The target is a DUF4402 domain-containing protein from Burkholderiales, possibly a single domain of it: MNRNSRLLSIAFLLLGASLHPAAQAQTPVTKLPQGLTVKWLNTLTISPSSAVAGTKFTGTVKLARPAASDMQVSLGLDGAQATEGIGFVLNGVVMPPFVKVLAGQDRAAFTVTTSGSVAKIRSKTFTARAYYGSESLAASFTVNWLATR

The starting design is a 63-residue minibinder: DDVNPDEMSDEELEKAGLDPEMIEEMKKSDVGQIILSYLRKAKNDPRKRRIYIKELIRLYNEQ

This is the structural model for those sequences.
Amino acid sequence: MNRNSRLLSIAFLLLGASLHPAAQAQTPVTKLPQGLTVKWLNTLTISPSSAVAGTKFTGTVKLARPAASDMQVSLGLDGAQATEGIGFVLNGVVMPPFVKVLAGQDRAAFTVTTSGSVAKIRSKTFTARAYYGSESLAASFTVNWLATR
Amino acid sequence: DDVNPDEMSDEELEKAGLDPEMIEEMKKSDVGQIILSYLRKAKNDPRKRRIYIKELIRLYNEQ
């Protein structure tokens, strides 16, 4: 029987208290709840939430607690493939591929750059994502191209 | 004549297939300037040059 597979219970036994049976009281080994899952990502925000094209939006990743060491938080932009070196490029929007939260900090910011010249699109709402391990967050922002045509 | 030998000049960009009108139009936008900067720094990396030229052409055609 594998001790690691005894998740279910019970143990009355102490490992340090072996005595002659007549003198020993057995105590069940109770399986305590295993540790809690630690959540690192708290929020992803994009500010402003809507603006005219050409505006630089500020993205902020906030952690639930200060980073224990430098943490790389991967970013994504729905509908975009990563372009090596640059990050994500879509419809005149550029976003970096990750942001680093330095040890001891609980947040980091990144810039979303937008072009004022995408004349074939009047307005588009984008979804940015942040990933760390199995965690992910999403935030939306809207770019409005002036359609005076 | 502030030429950076580690980056592609406008003349070199033209020889790589970008017409001068496209180059000047991309200088007028923040996104265009970002992609151009990556392209100029990829002077000695033909694979990256093709990637960044494709992105510039796509942006230009969306305007």

The site spans target strand residues Val89, Val94, Thr113 and Thr114 and nearby loops, including Thr83 to Ile86 and Ser115 to Lys120. The binder meets it mainly through its third and fourth helices. All structures and effects on binding described here come from computation, and none from experiment. Mutations are always in the binder.

Candidate 1 changes arginine 47 to glutamate, glutamate 55 to asparagine and glutamate 62 to alanine. Arg47 forms a salt bridge with target Glu84, Glu55 hydrogen-bonds to Thr83 and rests on Val89, and the Glu62 backbone pairs with that of Ala119. The candidate greatly underperforms the starting design in silico and has no reliable placement. Charge repulsion at Glu84 is one plausible cause.

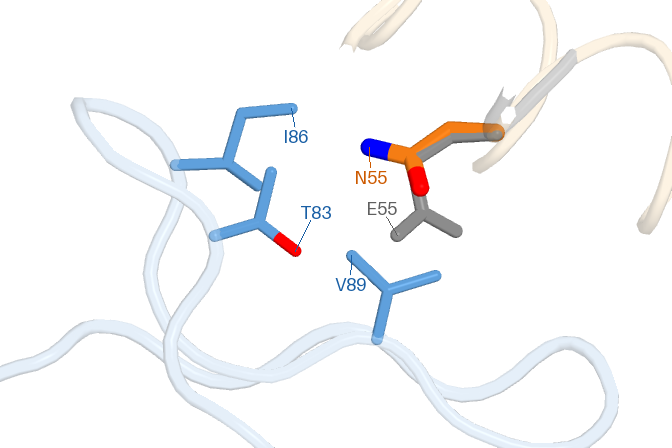
Glutamate 55 to asparagine, overlaid on the earlier pose near Thr83, Ile86 and Val89, with the old side chain gray, the new one orange and target residues blue. Dashes in these pictures mark polar contacts in a single prediction; the discussion ignores those that don't recur across predictions.

Candidate 2 changes serine 29, which grazes target Ser115, to aspartate, and glutamate 62, paired with Ala119, to aspartate. Predicted binding is stronger, and this becomes the running best. Asp29 hydrogen-bonds to target Ser115 and Ser117, while Asp62 lies against Val118 and extends its backbone pairing to Lys120. Short carboxylates appear to suit this polar loop, although their separate contributions are unknown.

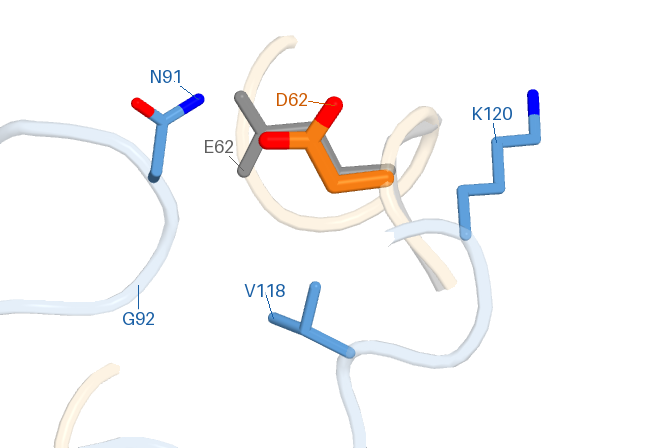
Glutamate 62 to aspartate, with target Asn91, Gly92, Val118 and Lys120.

Candidate 3 changes tyrosine 38 to serine and lysine 48 to glutamate. Tyr38 covers target Gly85 and Ile86 and hydrogen-bonds to the Gly85 backbone; Lys48 leans on Glu84. Predicted binding is much weaker. The binder shifts, Ser38 touches only Ile86, Glu48 has no lasting contact, and the Arg47 salt bridge breaks. Serine is probably too short, and Glu84 may repel the new acid.

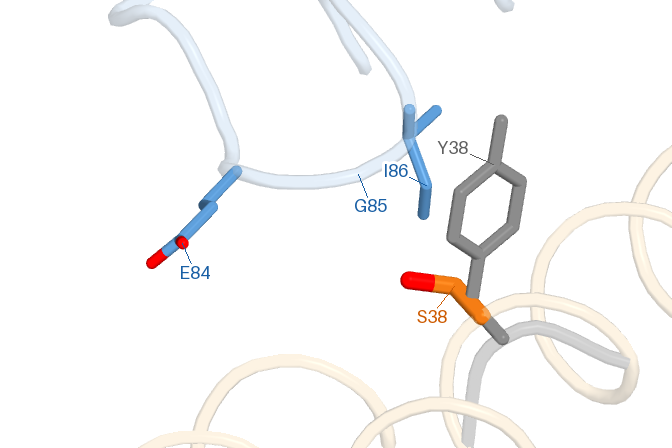
Tyrosine 38 to serine, with target Glu84, Gly85 and Ile86.

Candidate 4 changes lysine 27, which has no stable target contact, to glutamate, and reverts aspartate 29 to serine and aspartate 62 to glutamate. Both aspartates hold the target's Ser115 to Lys120 loop. It underperforms the running best in silico. Ser29 loses the hydrogen bonds, and Glu62 reaches Asn91 but releases Val118 and Lys120. Glu27 stays clear of the target, so the looser hold on the loop is the likelier cause.

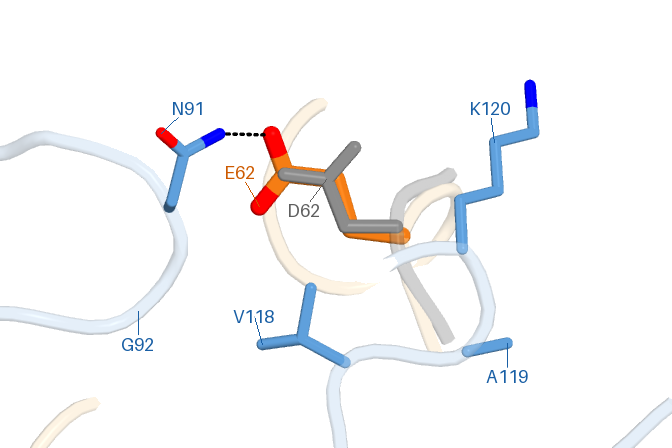
Aspartate 62 to glutamate, with target Asn91, Gly92 and Val118 to Lys120.

Candidate 5 changes arginine 47 to lysine, tyrosine 52 to tryptophan and aspartate 62 to glutamate. Arg47 pairs with target Glu84, Tyr52 lies on Thr83 and Ile86 and hydrogen-bonds to the Glu84 backbone, and Asp62 holds Val118 to Lys120. Predicted binding is far weaker, and the model cannot place the binder with confidence. Tryptophan is bulkier than tyrosine and lacks its hydroxyl, which may contribute.

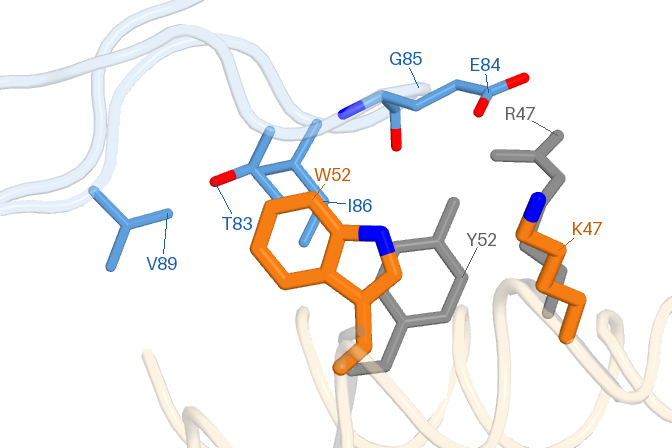
Tyrosine 52 to tryptophan and arginine 47 to lysine, overlaid on the earlier pose near target Thr83 to Ile86 and Val89.

Candidate 6 changes glutamate 55, on target Thr83 and Val89, to tyrosine, and aspartate 62, on Val118 to Lys120, to isoleucine. This pair underperforms in silico. Tyr55 keeps a hydrogen bond to Thr83 but leaves Val89, Ile62 disengages, and Arg47 loses Glu84. A branched hydrophobic residue may fit poorly beside the loop backbone.

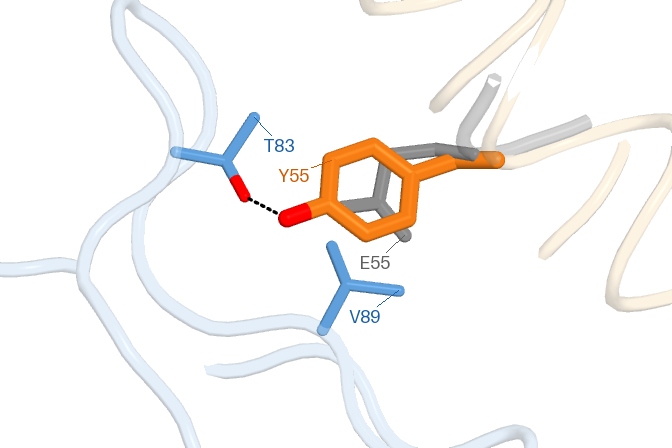
Glutamate 55 to tyrosine, with target Thr83 and Val89.

Candidate 7 changes valine 31 to histidine and aspartate 62 to methionine. Val31 nestles among target Val94, Thr113, Thr114 and Ser115, and Asp62 adjoins Val118 to Lys120. The result is much weaker predicted binding, with no dependable pose. A polar ring may crowd the valine's space, though the loss of Asp62 could matter too.

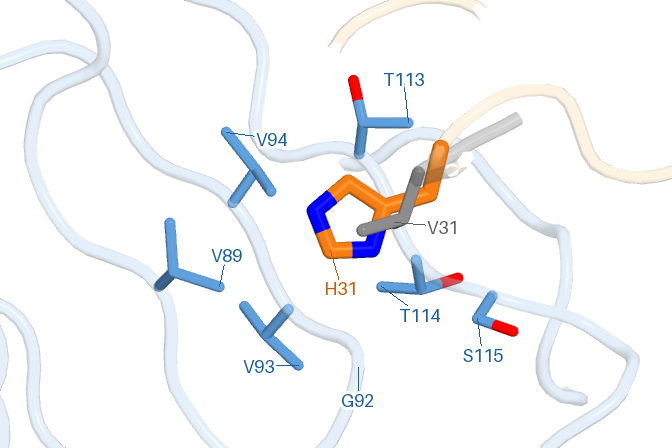
Valine 31 to histidine, overlaid on the earlier pose near target Gly92 to Val94 and Thr113 to Ser115.

Candidate 8 changes leucine 18 to arginine, glutamine 33 to lysine and glutamate 55 to glutamine. Only Glu55 steadily touches the target, at Thr83 and Val89. The candidate outperforms the running best in silico and replaces it, carrying all three mutations forward. Gln55 keeps the same partners, and Arg18 and Lys33 stay off the target. Elsewhere, binder Asp2 gains a salt bridge with target Lys120, and binder Lys48 with target Glu84. Less negative charge near Glu84 may help, but no mutation can be credited alone.

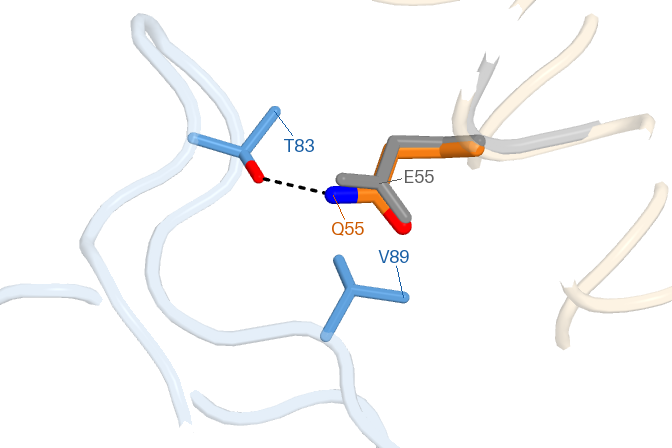
Glutamate 55 to glutamine, with target Thr83 and Val89.

Candidate 9 changes isoleucine 34 to histidine, arginine 47 to lysine and tyrosine 52 to lysine. Ile34 sits against target Val94 and Thr113, while Arg47 and Tyr52 engage the loop around Glu84. It underperforms by a wide margin in silico, and its position is uncertain. Polar replacements at 34 and 52 probably sacrifice hydrophobic packing on both helices.

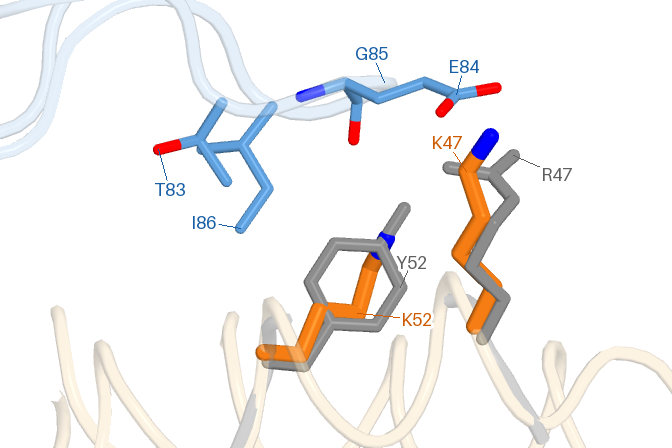
Tyrosine 52 and arginine 47 to lysine, overlaid on the earlier pose near target Thr83 to Ile86.

Candidate 10 changes aspartate 30, salt-bridged to target Lys56, to tyrosine, and valine 31, on Val94 and Thr113 to Ser115, to threonine. Predicted binding is about the same, and the running best is retained. Tyr30 rests on Thr113, and the valine-sized Thr31 keeps Val94 and hydrogen-bonds to the Gly92 backbone. These gains may offset the lost salt bridge and the packing lost by binder Ile34.

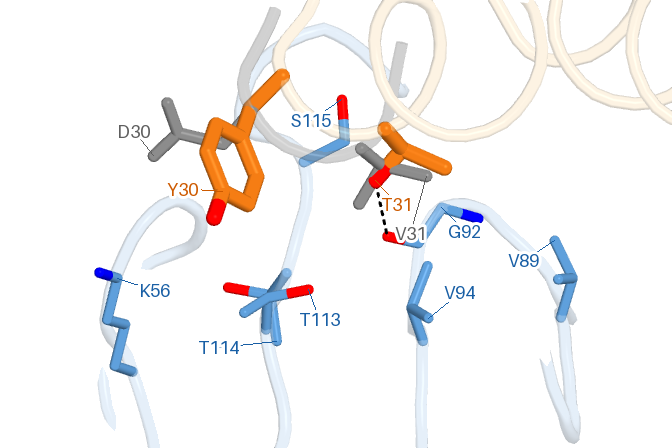
Valine 31 to threonine and aspartate 30 to tyrosine, with target Lys56, Gly92, Val94 and Thr113 to Ser115.

Candidate 11 changes aspartate 29 to leucine, isoleucine 51 to tyrosine and glutamine 55 to asparagine. Asp29 bonds to target Ser115 and Ser117, Ile51 brushes Thr83 and Glu84, and Gln55 spans Thr83 and Val89. Predicted binding becomes far weaker, and no trustworthy complex emerges. Leucine's side chain cannot accept the serines' hydrogen bonds, and asparagine may be too short to replace glutamine.

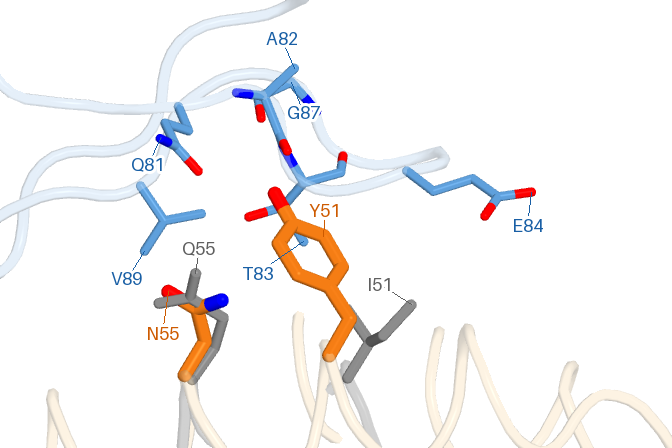
Isoleucine 51 to tyrosine and glutamine 55 to asparagine, overlaid on the earlier pose near target Gln81 to Glu84 and Val89.

Candidate 12 changes aspartate 29, bonded to target Ser115 and Ser117, and aspartate 30, paired with Lys56, each to serine. It underperforms in silico. Ser29 bonds only to Ser115, Ser30 finds the Thr114 backbone, and binder Ile34 leaves Val94. The neutral hydroxyls seem to replace the carboxylates only partly.

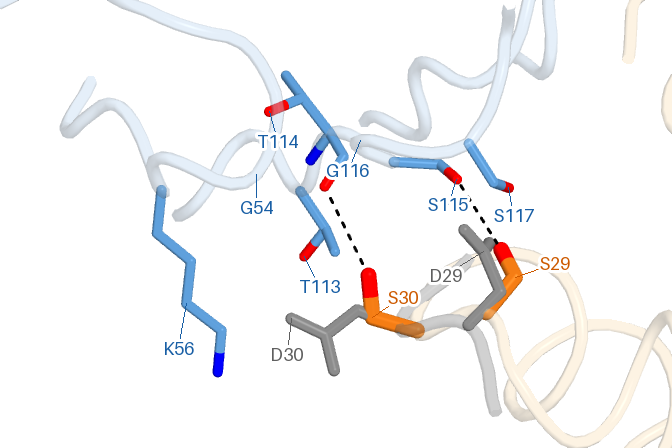
Aspartates 29 and 30 to serine, with target Gly54, Lys56 and Thr113 to Ser117.

Candidate 13 changes aspartate 30, the partner of target Lys56, to arginine, and tyrosine 52, on Thr83, Glu84 and Ile86, to leucine. Here predicted binding is much weaker. Arg30 bonds to the target's Gly54 backbone and touches Thr113, but brings a like charge against Lys56. Leu52 retains only Ile86, and binder Arg47 and Lys48 lose their salt bridges to Glu84, suggesting that the tyrosine helps position this loop.

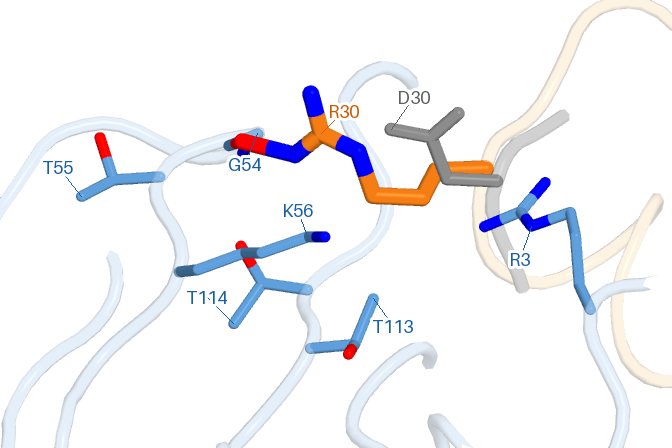
Aspartate 30 to arginine, with target Gly54 to Lys56, Thr113 and Thr114.

Candidate 14 changes valine 31 to leucine, tyrosine 38 to methionine and lysine 48 to aspartate. These residues meet the target's Val94 patch, Gly85 and Ile86, and Glu84, respectively. The combination heavily underperforms in silico, leaving the binding geometry unresolved. Added bulk at 31, a lost hydrogen-bond donor at 38 and an acid facing Glu84 could each contribute.

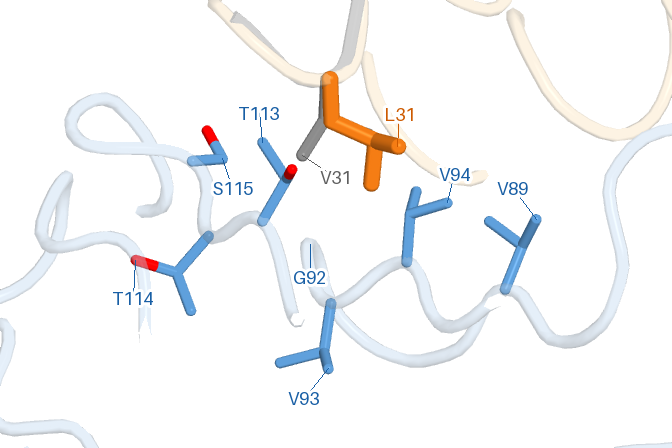
Valine 31 to leucine, overlaid on the earlier pose near target Gly92 to Val94 and Thr113 to Ser115.

Candidate 15 changes aspartate 30, paired with target Lys56, to tyrosine, and tyrosine 38, on Gly85 and Ile86, to phenylalanine. Predicted binding is weaker. Tyr30 touches Gly54, and binder Ile34 leaves Val94. Phe38 preserves the packing but cannot hydrogen-bond to Gly85. Since Tyr30 is tolerated in candidate 10, albeit with a different neighbor, the missing hydroxyl is a reasonable suspect.

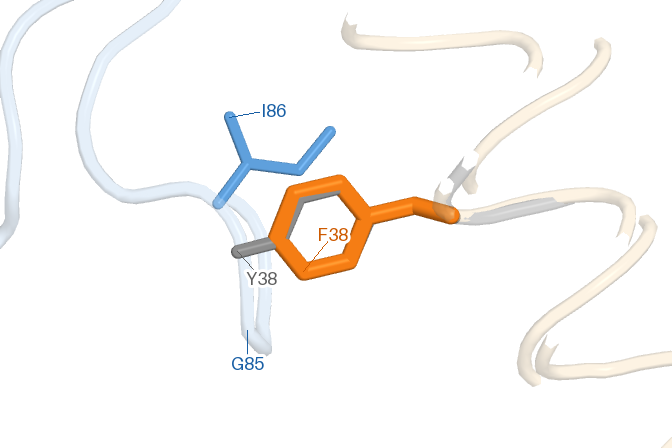
Tyrosine 38 to phenylalanine, with target Gly85 and Ile86.

Candidate 16 changes valine 31, on target Val94 and Thr113 to Ser115, to leucine, and aspartate 62, now touching Asn91 as well as Val118 to Lys120, to glutamate. It falls far below the running best in silico. Glu62 keeps those contacts and adds a bond to the Gly92 backbone. Leu31, however, lies on Gly92 to Val94, away from Thr113 to Ser115, and binder Ile34 loses Val94. Leucine may be too large to seat here, although glutamate could share the cost.

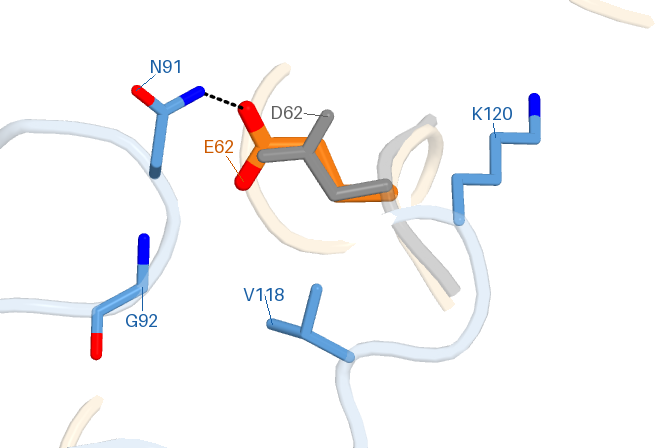
Aspartate 62 to glutamate, with target Asn91, Gly92, Val118 and Lys120.

Candidate 17 changes glutamine 55, on target Thr83 and Val89, to serine, and leucine 59, which skims Gly92, Ser115 and Val118, to valine. The candidate underperforms in silico. Both new side chains make only glancing contact, and hydrogen bonds to target Ser117 and Lys120 are lost elsewhere. The shorter residues probably leave the fourth helix less well supported.

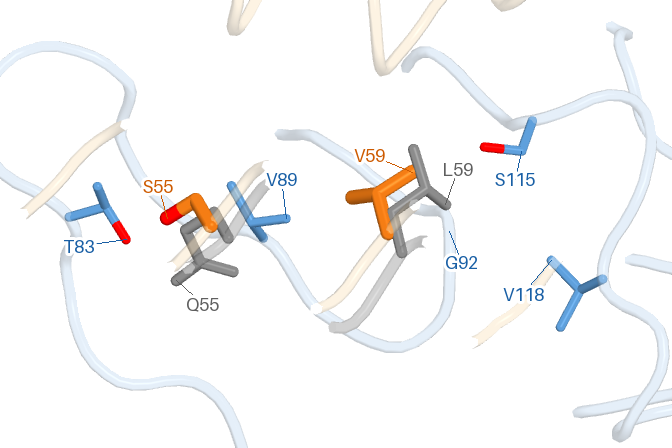
Glutamine 55 to serine and leucine 59 to valine, with target Thr83, Val89, Gly92, Ser115 and Val118.

Candidate 18 changes valine 31, on the target's Val94 patch, to threonine, tyrosine 38 to isoleucine and tyrosine 52 to tryptophan. Both tyrosines touch target Ile86 and bond to nearby backbone. Predicted binding is far weaker, with no credible docking. Thr31 is tolerated in candidate 10, so the loss of the tyrosines is the more likely explanation.

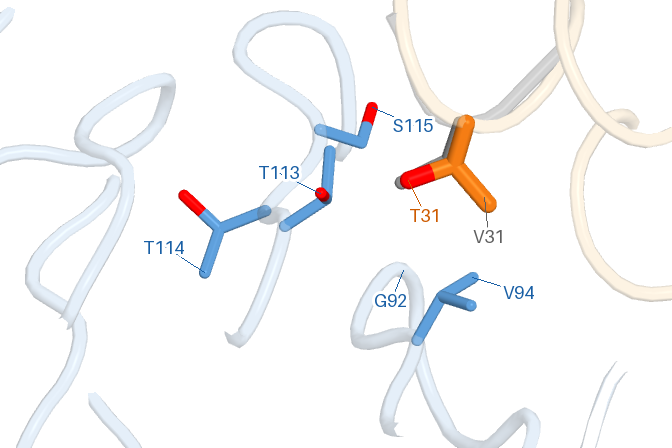
Valine 31 to threonine, overlaid on the earlier pose near target Gly92, Val94 and Thr113 to Ser115.

Candidate 19 changes aspartate 30, paired with target Lys56, to glutamate, and tyrosine 38, on Gly85 and Ile86, to glutamine. It performs on a par with the running best in silico and is not adopted. Glu30 keeps the salt bridge, and Gln38 keeps both the packing and the Gly85 hydrogen bond. Reach and a polar tip thus seem to matter more at 38 than an aromatic ring.

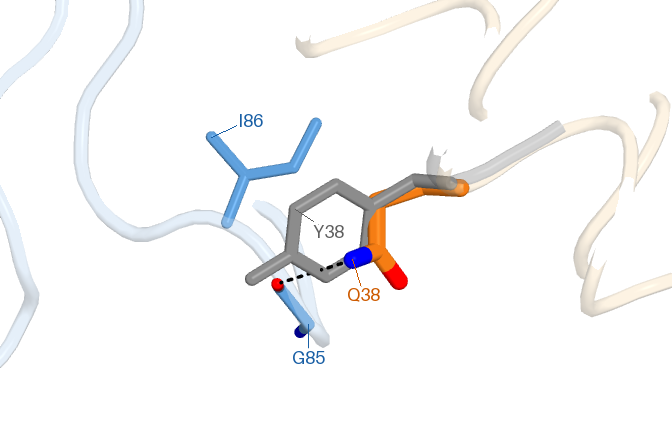
Tyrosine 38 to glutamine, with target Gly85 and Ile86.

The best design overall is candidate 8, which differs from the start at Arg18, Asp29, Lys33, Gln55 and Asp62. Its modelled interface is confident, and its predicted binding is much stronger than the starting design's.

Its sequence is: DDVNPDEMSDEELEKAGRDPEMIEEMKKDDVGKIILSYLRKAKNDPRKRRIYIKQLIRLYNDQ

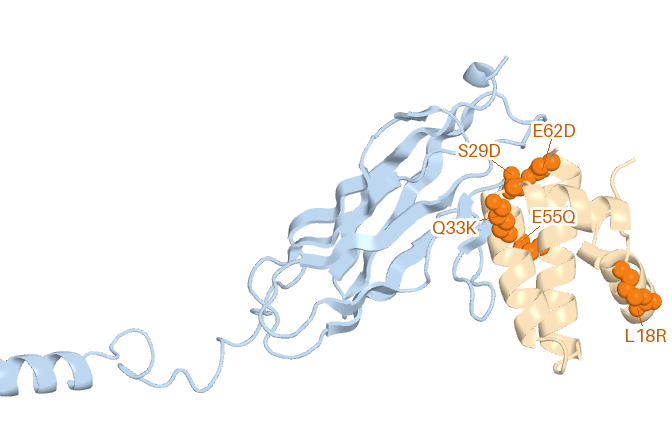
The final complex, with the target pale blue, the binder pale orange and side chains that differ from the start as orange spheres.

Against the target's Thr83 to Ile86 loop, the predictions favor tyrosine at binder position 52 and a long hydrogen-bond donor, tyrosine or glutamine, at 38. They favor Arg47 and Lys48 facing target Glu84, and glutamine at 55 to span Thr83 and Val89. On the target's Val94 and Thr113 patch, they favor a small branched residue at 31, valine or possibly threonine, beside isoleucine at 34. Aspartate at 29 and 62 suits the target's Ser115 to Lys120 loop, and an acid at 30 complements Lys56, though that position appears more tolerant.

The predictions argue against acids at 47 or 48, larger residues at 31, shorter ones at 55, hydrophobic ones at 29 or 62, and any tested replacement of Tyr52. Because every candidate combines mutations, these preferences for individual positions remain inferences.